Minibinder design against a Flavobacterium thioredoxin family protein

The starting design was a 66-residue minibinder, modelled with its second helix and the following loop lying against a thioredoxin family protein from Flavobacterium.

Target sequence: MKKIVSITLLLFAVSFGYSQKSYGISFKELEQKMAQQPRPILIKMYTGWCAICKIQDKQIEKDSALQQLFANNYYYIELDAESREPITFNTTIYTFIPHGTGGLHALAALLGDAKGAYPSWVLLSPDYKIEARYNGLIKSRELVKILSQFSEQH

Starting binder: QNELRDFLRRPADLSDPQFRQKFLVLAALYAGEDAFSKNPLRMTDEEFRRFYERYKPILEEAARAQ

Predicted structure:
């Protein structure tokens, strides 16, 4: 019984190393969800060292209207621009591209700003067309207005 | 070490998706976003060939400047 409990706790500890926000999805989930119900895709690109990204996160976490828009009208995804993990997006596999002592995830570089203006926002239509890009902090009230207007047209 | 120069010296395989993706990312890093006015994720083979011919000399110049 102790051995079984220890194995179970180890597996759960590994799972708890990653937390996904309730109003968002992963890229792994996106392909199936798009096949079941196409929606606009909203991607926020960030890095672990980005202080403005943390300010943006706190604003999102305090705004329940914004979170409901993300969850109900979009597929909201956060992308670490320095992620080392392969990402499948619209049937294509994107990988980390080493550069100098670090690098950049190819998906972040090609969707957003390769020169590192974070947070970086990309809005895609349900047929994967880029509708808008923006680099920098967006106040949560402004996001609610933009996303509500766009959602009424889709 | 000059990672850009080493990449550009390798034989180019324009039909290889991994080569295309790396070339596009390097072009974005060294030449900026001018080439990506629409959607770089959906280039046809002919669009990528023209992009490659345009940006290879720019990347070679950037490699020499290091």
């Amino acid at each position: 019984m102790k051995k079984i409990v220890s194995i179970t706790l180890l597996l759960f500890a590994v799972s708890f190393g990653y937390s996904q926000k309730s109003y968002g999805i992963s890229f792994k989930e996106l392909e199936q969800k798009m096949a079941q119900q196409p929606r606009p895709i909203l991607i926020k690109m960030y890095t672990g060292w980005c202080a403005i990204c943390k300010i943006q996160d706190k604003q999102i976490e305090k705004d329940s209207a914004l979170q409901q828009l993300f969850a109900n009208n979009y597929y909201y995804i956060e992308l670490d621009a320095e992620s080392r993990e392969p990402i499948t997006f619209n049937t294509t596999i994107y990988t980390f591209i080493p550069h100098g002592t670090g690098g950049l995830h190819a998906l972040a570089a090609l969707l957003g700003d390769a020169k590192g203006a974070y947070p970086s926002w990309v809005l895609l239509s349900p047929d994967y067309k880029i509708e808008a890009r923006y680099n920098g902090l967006i106040k949560s009230r402004e996001l609610v207005k933009i996303l509500s207007q766009f959602s009424e047209q889709h | 070490q000059n990672e850009l120069r080493d990449f550009l010296r390798r034989p180019a395989d324009l039909s290889d998706p991994q080569f295309r993706q790396k070339f596009l990312v390097l072009a974005a890093l060294y030449a900026g976003e001018d080439a990506f006015s629409k959607n770089p994720l959906r280039m046809t083979d002919e669009e990528f060939r023209r992009f490659y011919e345009r940006y290879k000399p720019i990347l070679e110049e950037a490699a020499r400047a290091q």

On that helix, Q21 hydrogen-bonded to the target backbone at I93 and T95, while V25 rested against target I97, A106, A109 and L110. From the loop, L41 reached target F89, Y94, L110 and L111. All structures and outcomes here were computed by a predictive model, and none was measured in an assay. Each step mutated the binder and was compared with the template, the best design up to that point.

Step 1. K to D at position 22 was combined with E to W at position 33. K22 had leaned on target I97, and E33 had sat near the like-charged target D113. The variant was predicted to bind far more weakly and was dropped. W33 reached target L110 and R133, but D22 only grazed I97. Aspartate may have been too short and polar for that surface, though either mutation could have been responsible.

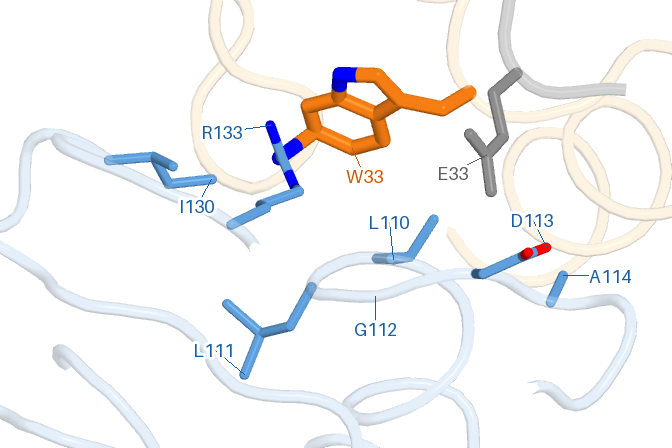
Binder E33W near target L110, D113 and R133, with the old side chain gray, the new one orange and target residues blue. In every panel, a dashed line is a polar contact in that particular model; the text follows the consensus of the predictions, so the two can differ.

Step 2. The mutations were E to P at position 3 and R to L at position 42. E3 had hydrogen-bonded to the target backbone at G100, and R42 to that of D127 and Y128, also touching Y128. This design ranked better and became the template. P3 made no lasting contact, while L42 lay against target Y128 and K129, whose ring and aliphatic stem plausibly suited leucine.

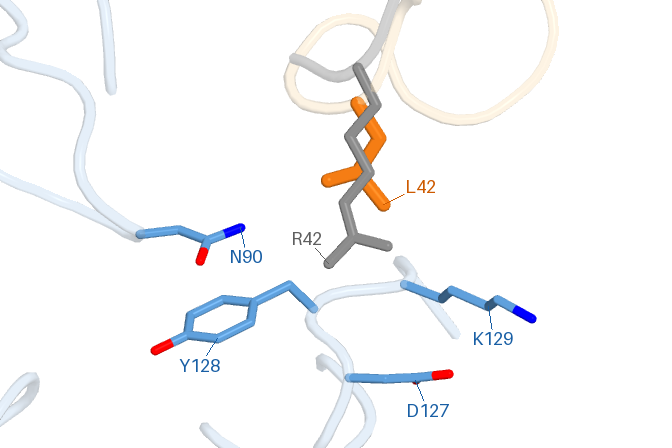
Binder R42L beside target D127, Y128 and K129.

Step 3. Three mutations came together: L to Y at position 26, F to L at position 36 and L to R at position 42. L26 had lacked a steady contact, F36 had touched target L110, and L42 had met Y128 and K129. The combination was expected to enhance affinity and was carried forward. Y26 covered target I97 and hydrogen-bonded to the P98 backbone, L36 only brushed A109 and L110, and R42 bonded to the D127 backbone. Tyrosine's added reach and hydroxyl offered a plausible, unisolated explanation.

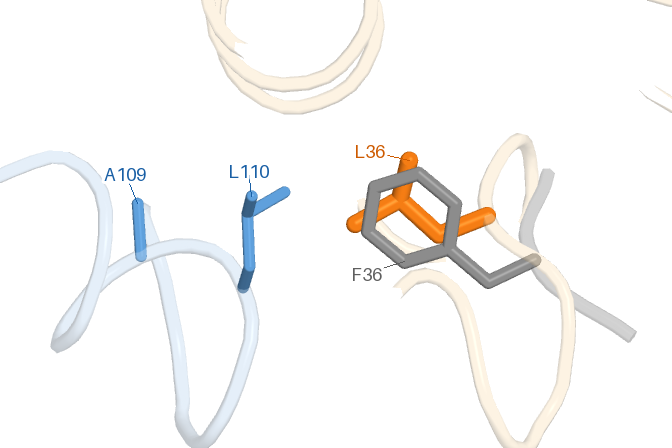
Binder F36L beside target A109 and L110.

Step 4. R to L at position 42 was made alone, replacing a side chain that bonded to the target D127 backbone and touched K129. The design was predicted to bind more tightly and became the template. L42 contacted both Y128 and K129, and binder N39 also gained K129. Nonpolar contact here seemed worth more than arginine's hydrogen bond, suggesting that the previous gain had come from position 26, 36 or both.

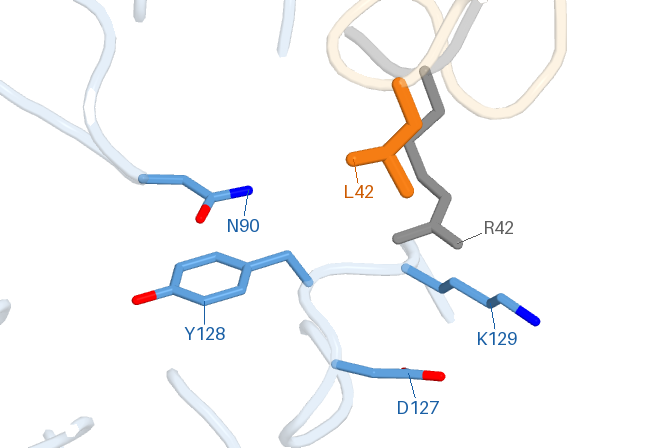
Binder R42L with target N90, D127, Y128 and K129.

Step 5. S to D at position 37 accompanied L to R at position 42. S37 had no regular partner, and L42 had rested on target Y128 and K129. The variant ranked worse, so the template stayed. D37 found no partner either, while R42 traded Y128 for the D127 backbone bond. This agreed with the preference for leucine, although D37 might have contributed.

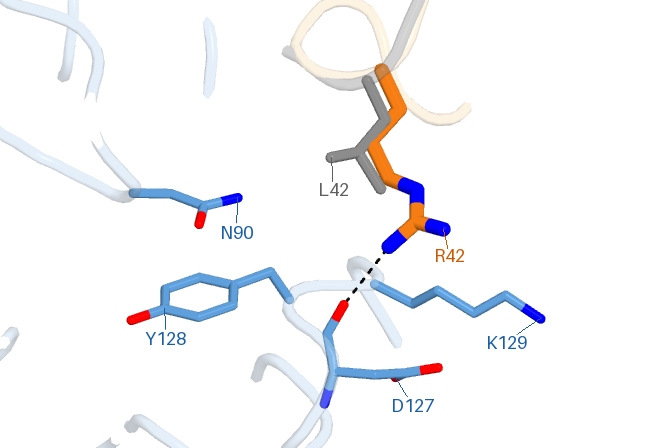
Binder L42R near target D127, Y128 and K129.

Step 6. This step made N to S at position 2, E to P at position 33 and N to L at position 39. N2 had been free of steady contacts, E33 near target D113, and N39 against K129 and bonded to the I130 backbone. The mutations were predicted to destabilize the complex greatly and were discarded. The binder shifted, P33 met target K115, and neither S2 nor L39 held a contact. Losing asparagine's hydrogen bond or constraining the loop with proline could have explained this.

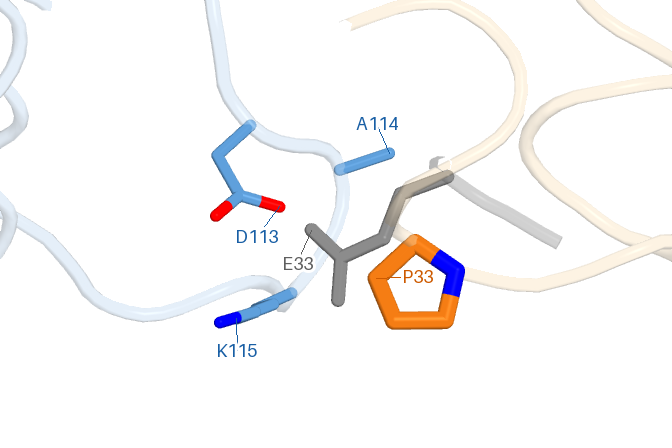
Binder E33P beside target D113, A114 and K115.

Step 7. Y to A at position 26 was paired with L to S at position 41. Y26 had engaged target I97 and P98, and L41 the cluster of F89, Y94, L110 and L111. The design ranked far worse and was set aside. The model could not place it reliably, so its contacts were unknown. Shrinking both side chains probably removed too much nonpolar surface.

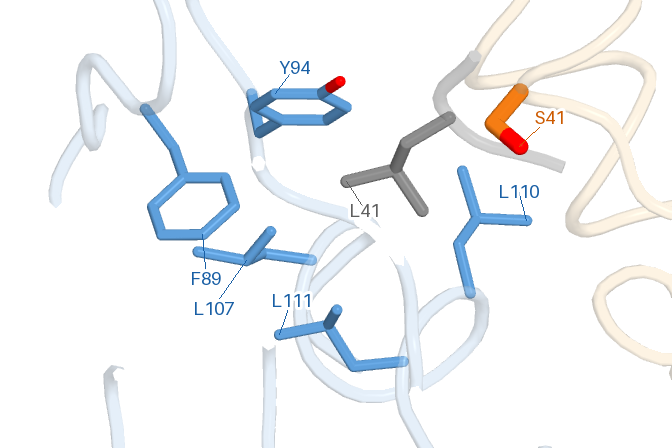
Binder L41S, laid onto the template's pose, among target F89, Y94, L110 and L111.

Step 8. Q to L at position 18 came with A to R at position 65. In the template, Q18 had hydrogen-bonded to target T95 and the I93 backbone, while A65 had no steady contact. The ranking was essentially unchanged, and the template was kept. L18 only skimmed T95, and R65 remained unengaged. The Q18 bonds therefore appeared dispensable.

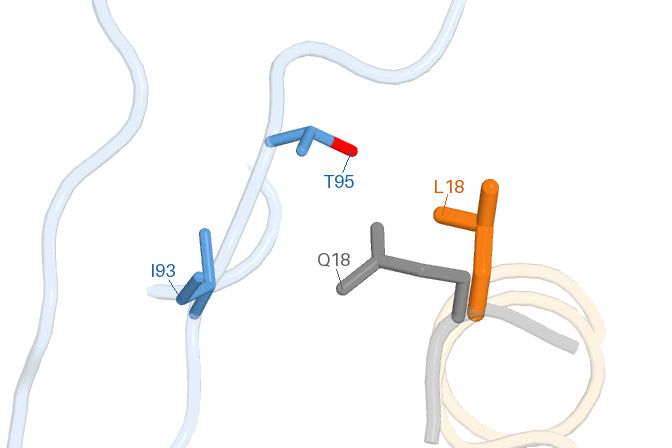
Binder Q18L beside target I93 and T95.

Step 9. The sole mutation was P to D at position 40, where proline had rested on target L110. It was expected to reduce affinity sharply and was not kept. D40 had no stable contact, and binder L42 lost target Y128. A carboxylate was likely a poor match for leucine, and proline may also have held the loop in shape.

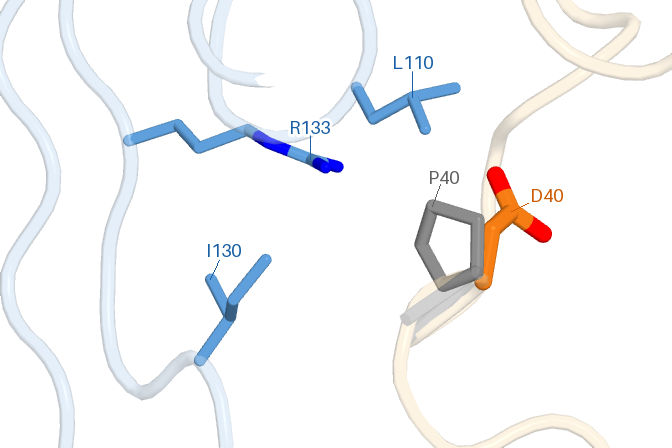
Binder P40D near target L110, I130 and R133.

Step 10. P to T at position 40 again replaced the ring lying against target L110. The variant was predicted to bind more weakly, leaving the template in place. T40 made only slight contact with L110, and binder N39 lost target K129. The penalty was smaller than with aspartate, perhaps because threonine was uncharged and partly nonpolar.

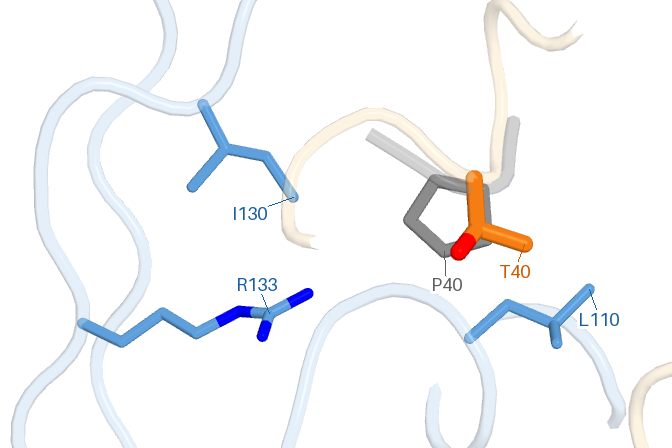
Binder P40T near target L110, I130 and R133.

Step 11. V to I at position 25 was joined by N to D at position 39. V25 had nestled among target I97, A106, A109 and L110, and N39 had engaged K129 and the I130 backbone. This pair ranked far worse and was dropped. I25 lost A106, D39 kept the backbone bond but lost K129, and binder Q21 lost its bond to the T95 backbone. Isoleucine may have crowded the site, though the new charge was another possible cause.

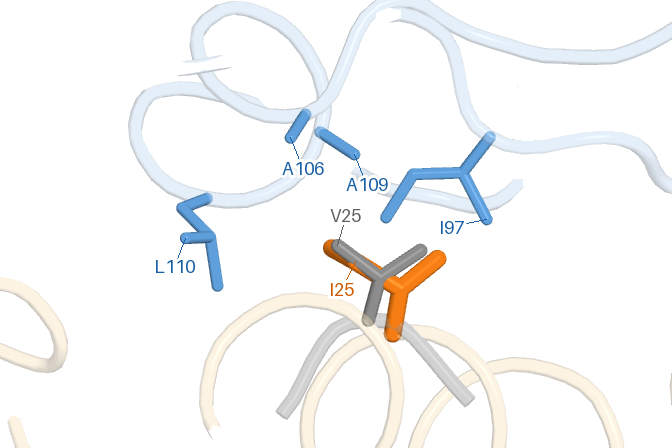
Binder V25I among target I97, A106, A109 and L110.

Step 12. The mutations were V to S at position 25 and L to R at position 42. V25 had filled the site between target I97, A106, A109 and L110, and L42 had touched Y128 and K129. Much weaker binding was predicted, and the template stood. S25 lost A109 and L110, while R42 touched Y128 and bonded to the D127 backbone. Arginine had already proved the poorer option, but the larger drop suggested that a small, polar serine added to the cost.

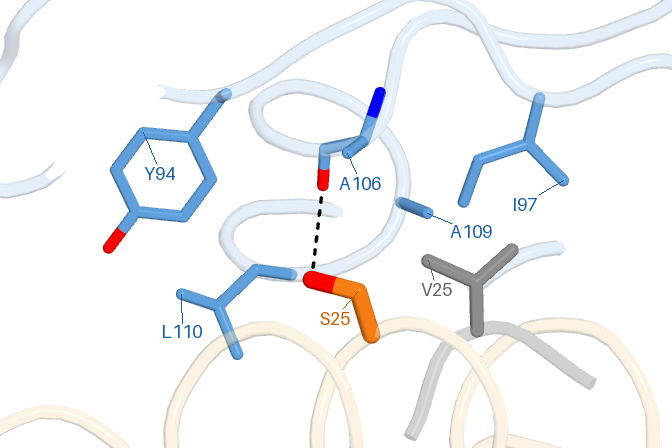
Binder V25S among target I97, A106, A109 and L110.

Step 13. P to Y at position 3 was combined with E to R at position 33. P3 had by then come to touch target P98, and E33 still lay near D113. The pair was predicted to stabilize the complex and became the template. Y3 spanned target P98 and H99. R33 hydrogen-bonded to the L110 and G112 backbone and lay against R133 despite their shared charge. Arginine plausibly suited the carbonyls at this helix end and relieved repulsion from D113, but tyrosine's share could not be separated.

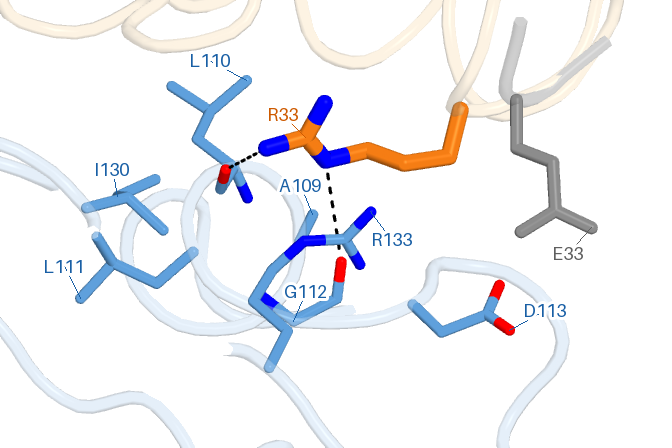
Binder E33R near target L110, G112, D113 and R133.

Step 14. Y to E at position 3 and R to E at position 33 restored both starting residues. Y3 had covered target P98 and H99, and R33 had engaged L110, G112 and R133. The design ranked far worse and was discarded. E3 touched H99 and bonded to the G100 backbone, E33 pressed against D113, and the binder shifted, with V25 losing target L110. Adjacent acids and the lost arginine bonds were plausible causes.

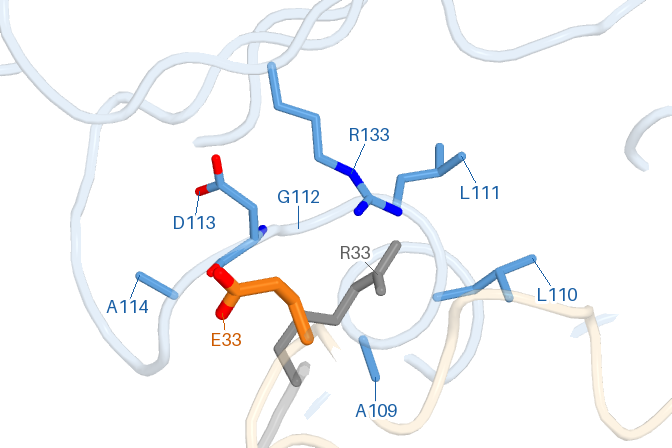
Binder R33E near target L110, G112, D113 and R133.

Step 15. Q to H at position 21 came with N to M at position 39. Q21 had bonded to target I93 and T95 and touched Y94 and A106, while N39 had engaged K129 and the I130 backbone. A large loss of affinity was expected, so neither was retained. H21 kept only Y94, M39 touched I130 without bonding, and binder L42 lost its contacts. Both amides had probably helped position the binder, though their roles were not separated.

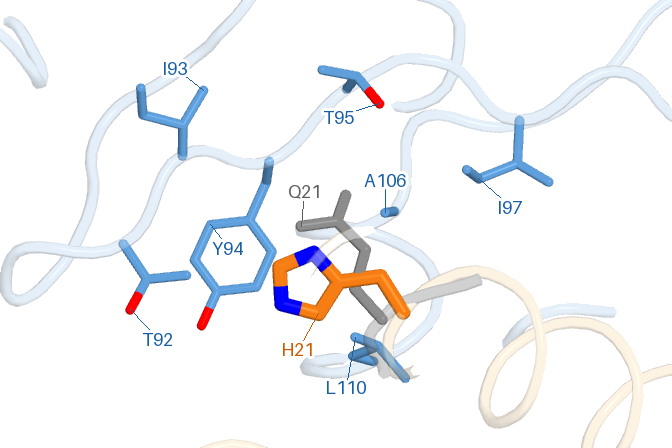
Binder Q21H near target I93, Y94, T95 and A106.

Step 16. L to R at position 29 was paired with R to P at position 33. L29 had lain against target H99 and A114, and R33 had touched R133 and bonded to the L110 and G112 backbone. The variant was predicted to bind far more weakly and was not adopted. R29 hydrogen-bonded to H99 but lost A114, and P33 touched only K115. Proline's inability to donate hydrogen bonds may have mattered, as may the new charge at position 29.

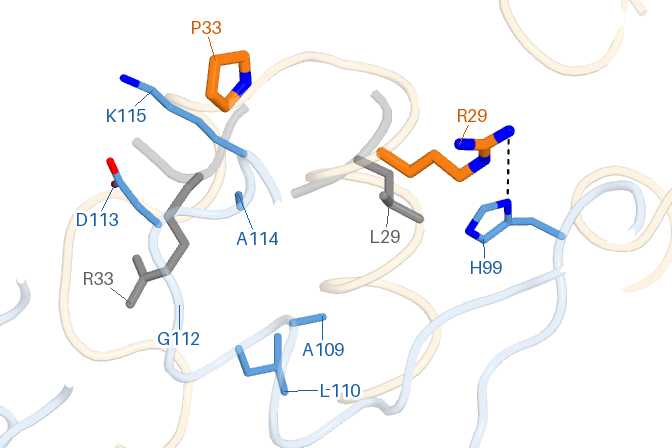
Binder R33P and L29R near target H99, L110, G112, A114 and K115.

The best design came from step 13. It ranked far better than the start, had a confidently predicted interface, and carried Y3, Y26, R33, L36 and L42 as its mutations.

Final binder: QNYLRDFLRRPADLSDPQFRQKFLVYAALYAGRDALSKNPLLMTDEEFRRFYERYKPILEEAARAQ

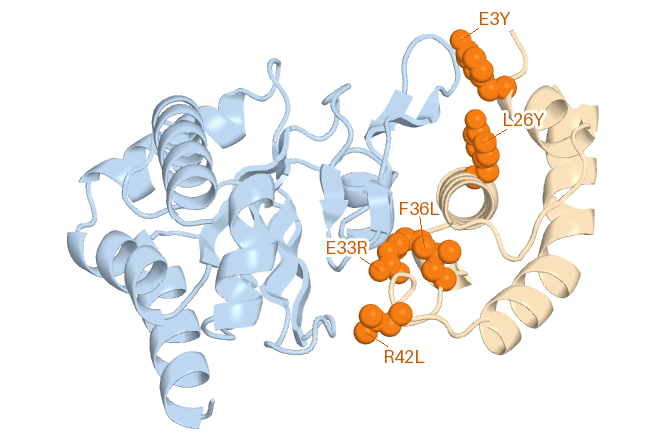
The final complex, with the target pale blue, the binder pale orange and side chains that differ from the start as orange spheres.

Overall, the predictions favored nonpolar cover around target L110, from a compact V25, a rigid P40 and a bulky L41, flanked by L29 against A114 and L42 against Y128 and K129. Around this, they favored side chains that bond to exposed target backbone: Q21 at I93 and T95, Y26 at P98, R33 at L110 and G112, and N39 at I130. Y3 added aromatic cover over target P98 and H99, while binder Q18 seemed replaceable. Only the preferences at positions 40 and 42 rested on single mutations. The predictions argued against replacing P40 with a polar residue or L42 with arginine and, less directly, against resizing V25, shrinking Y26 and L41, replacing the amides at 21 and 39, or putting an acid or proline at 33.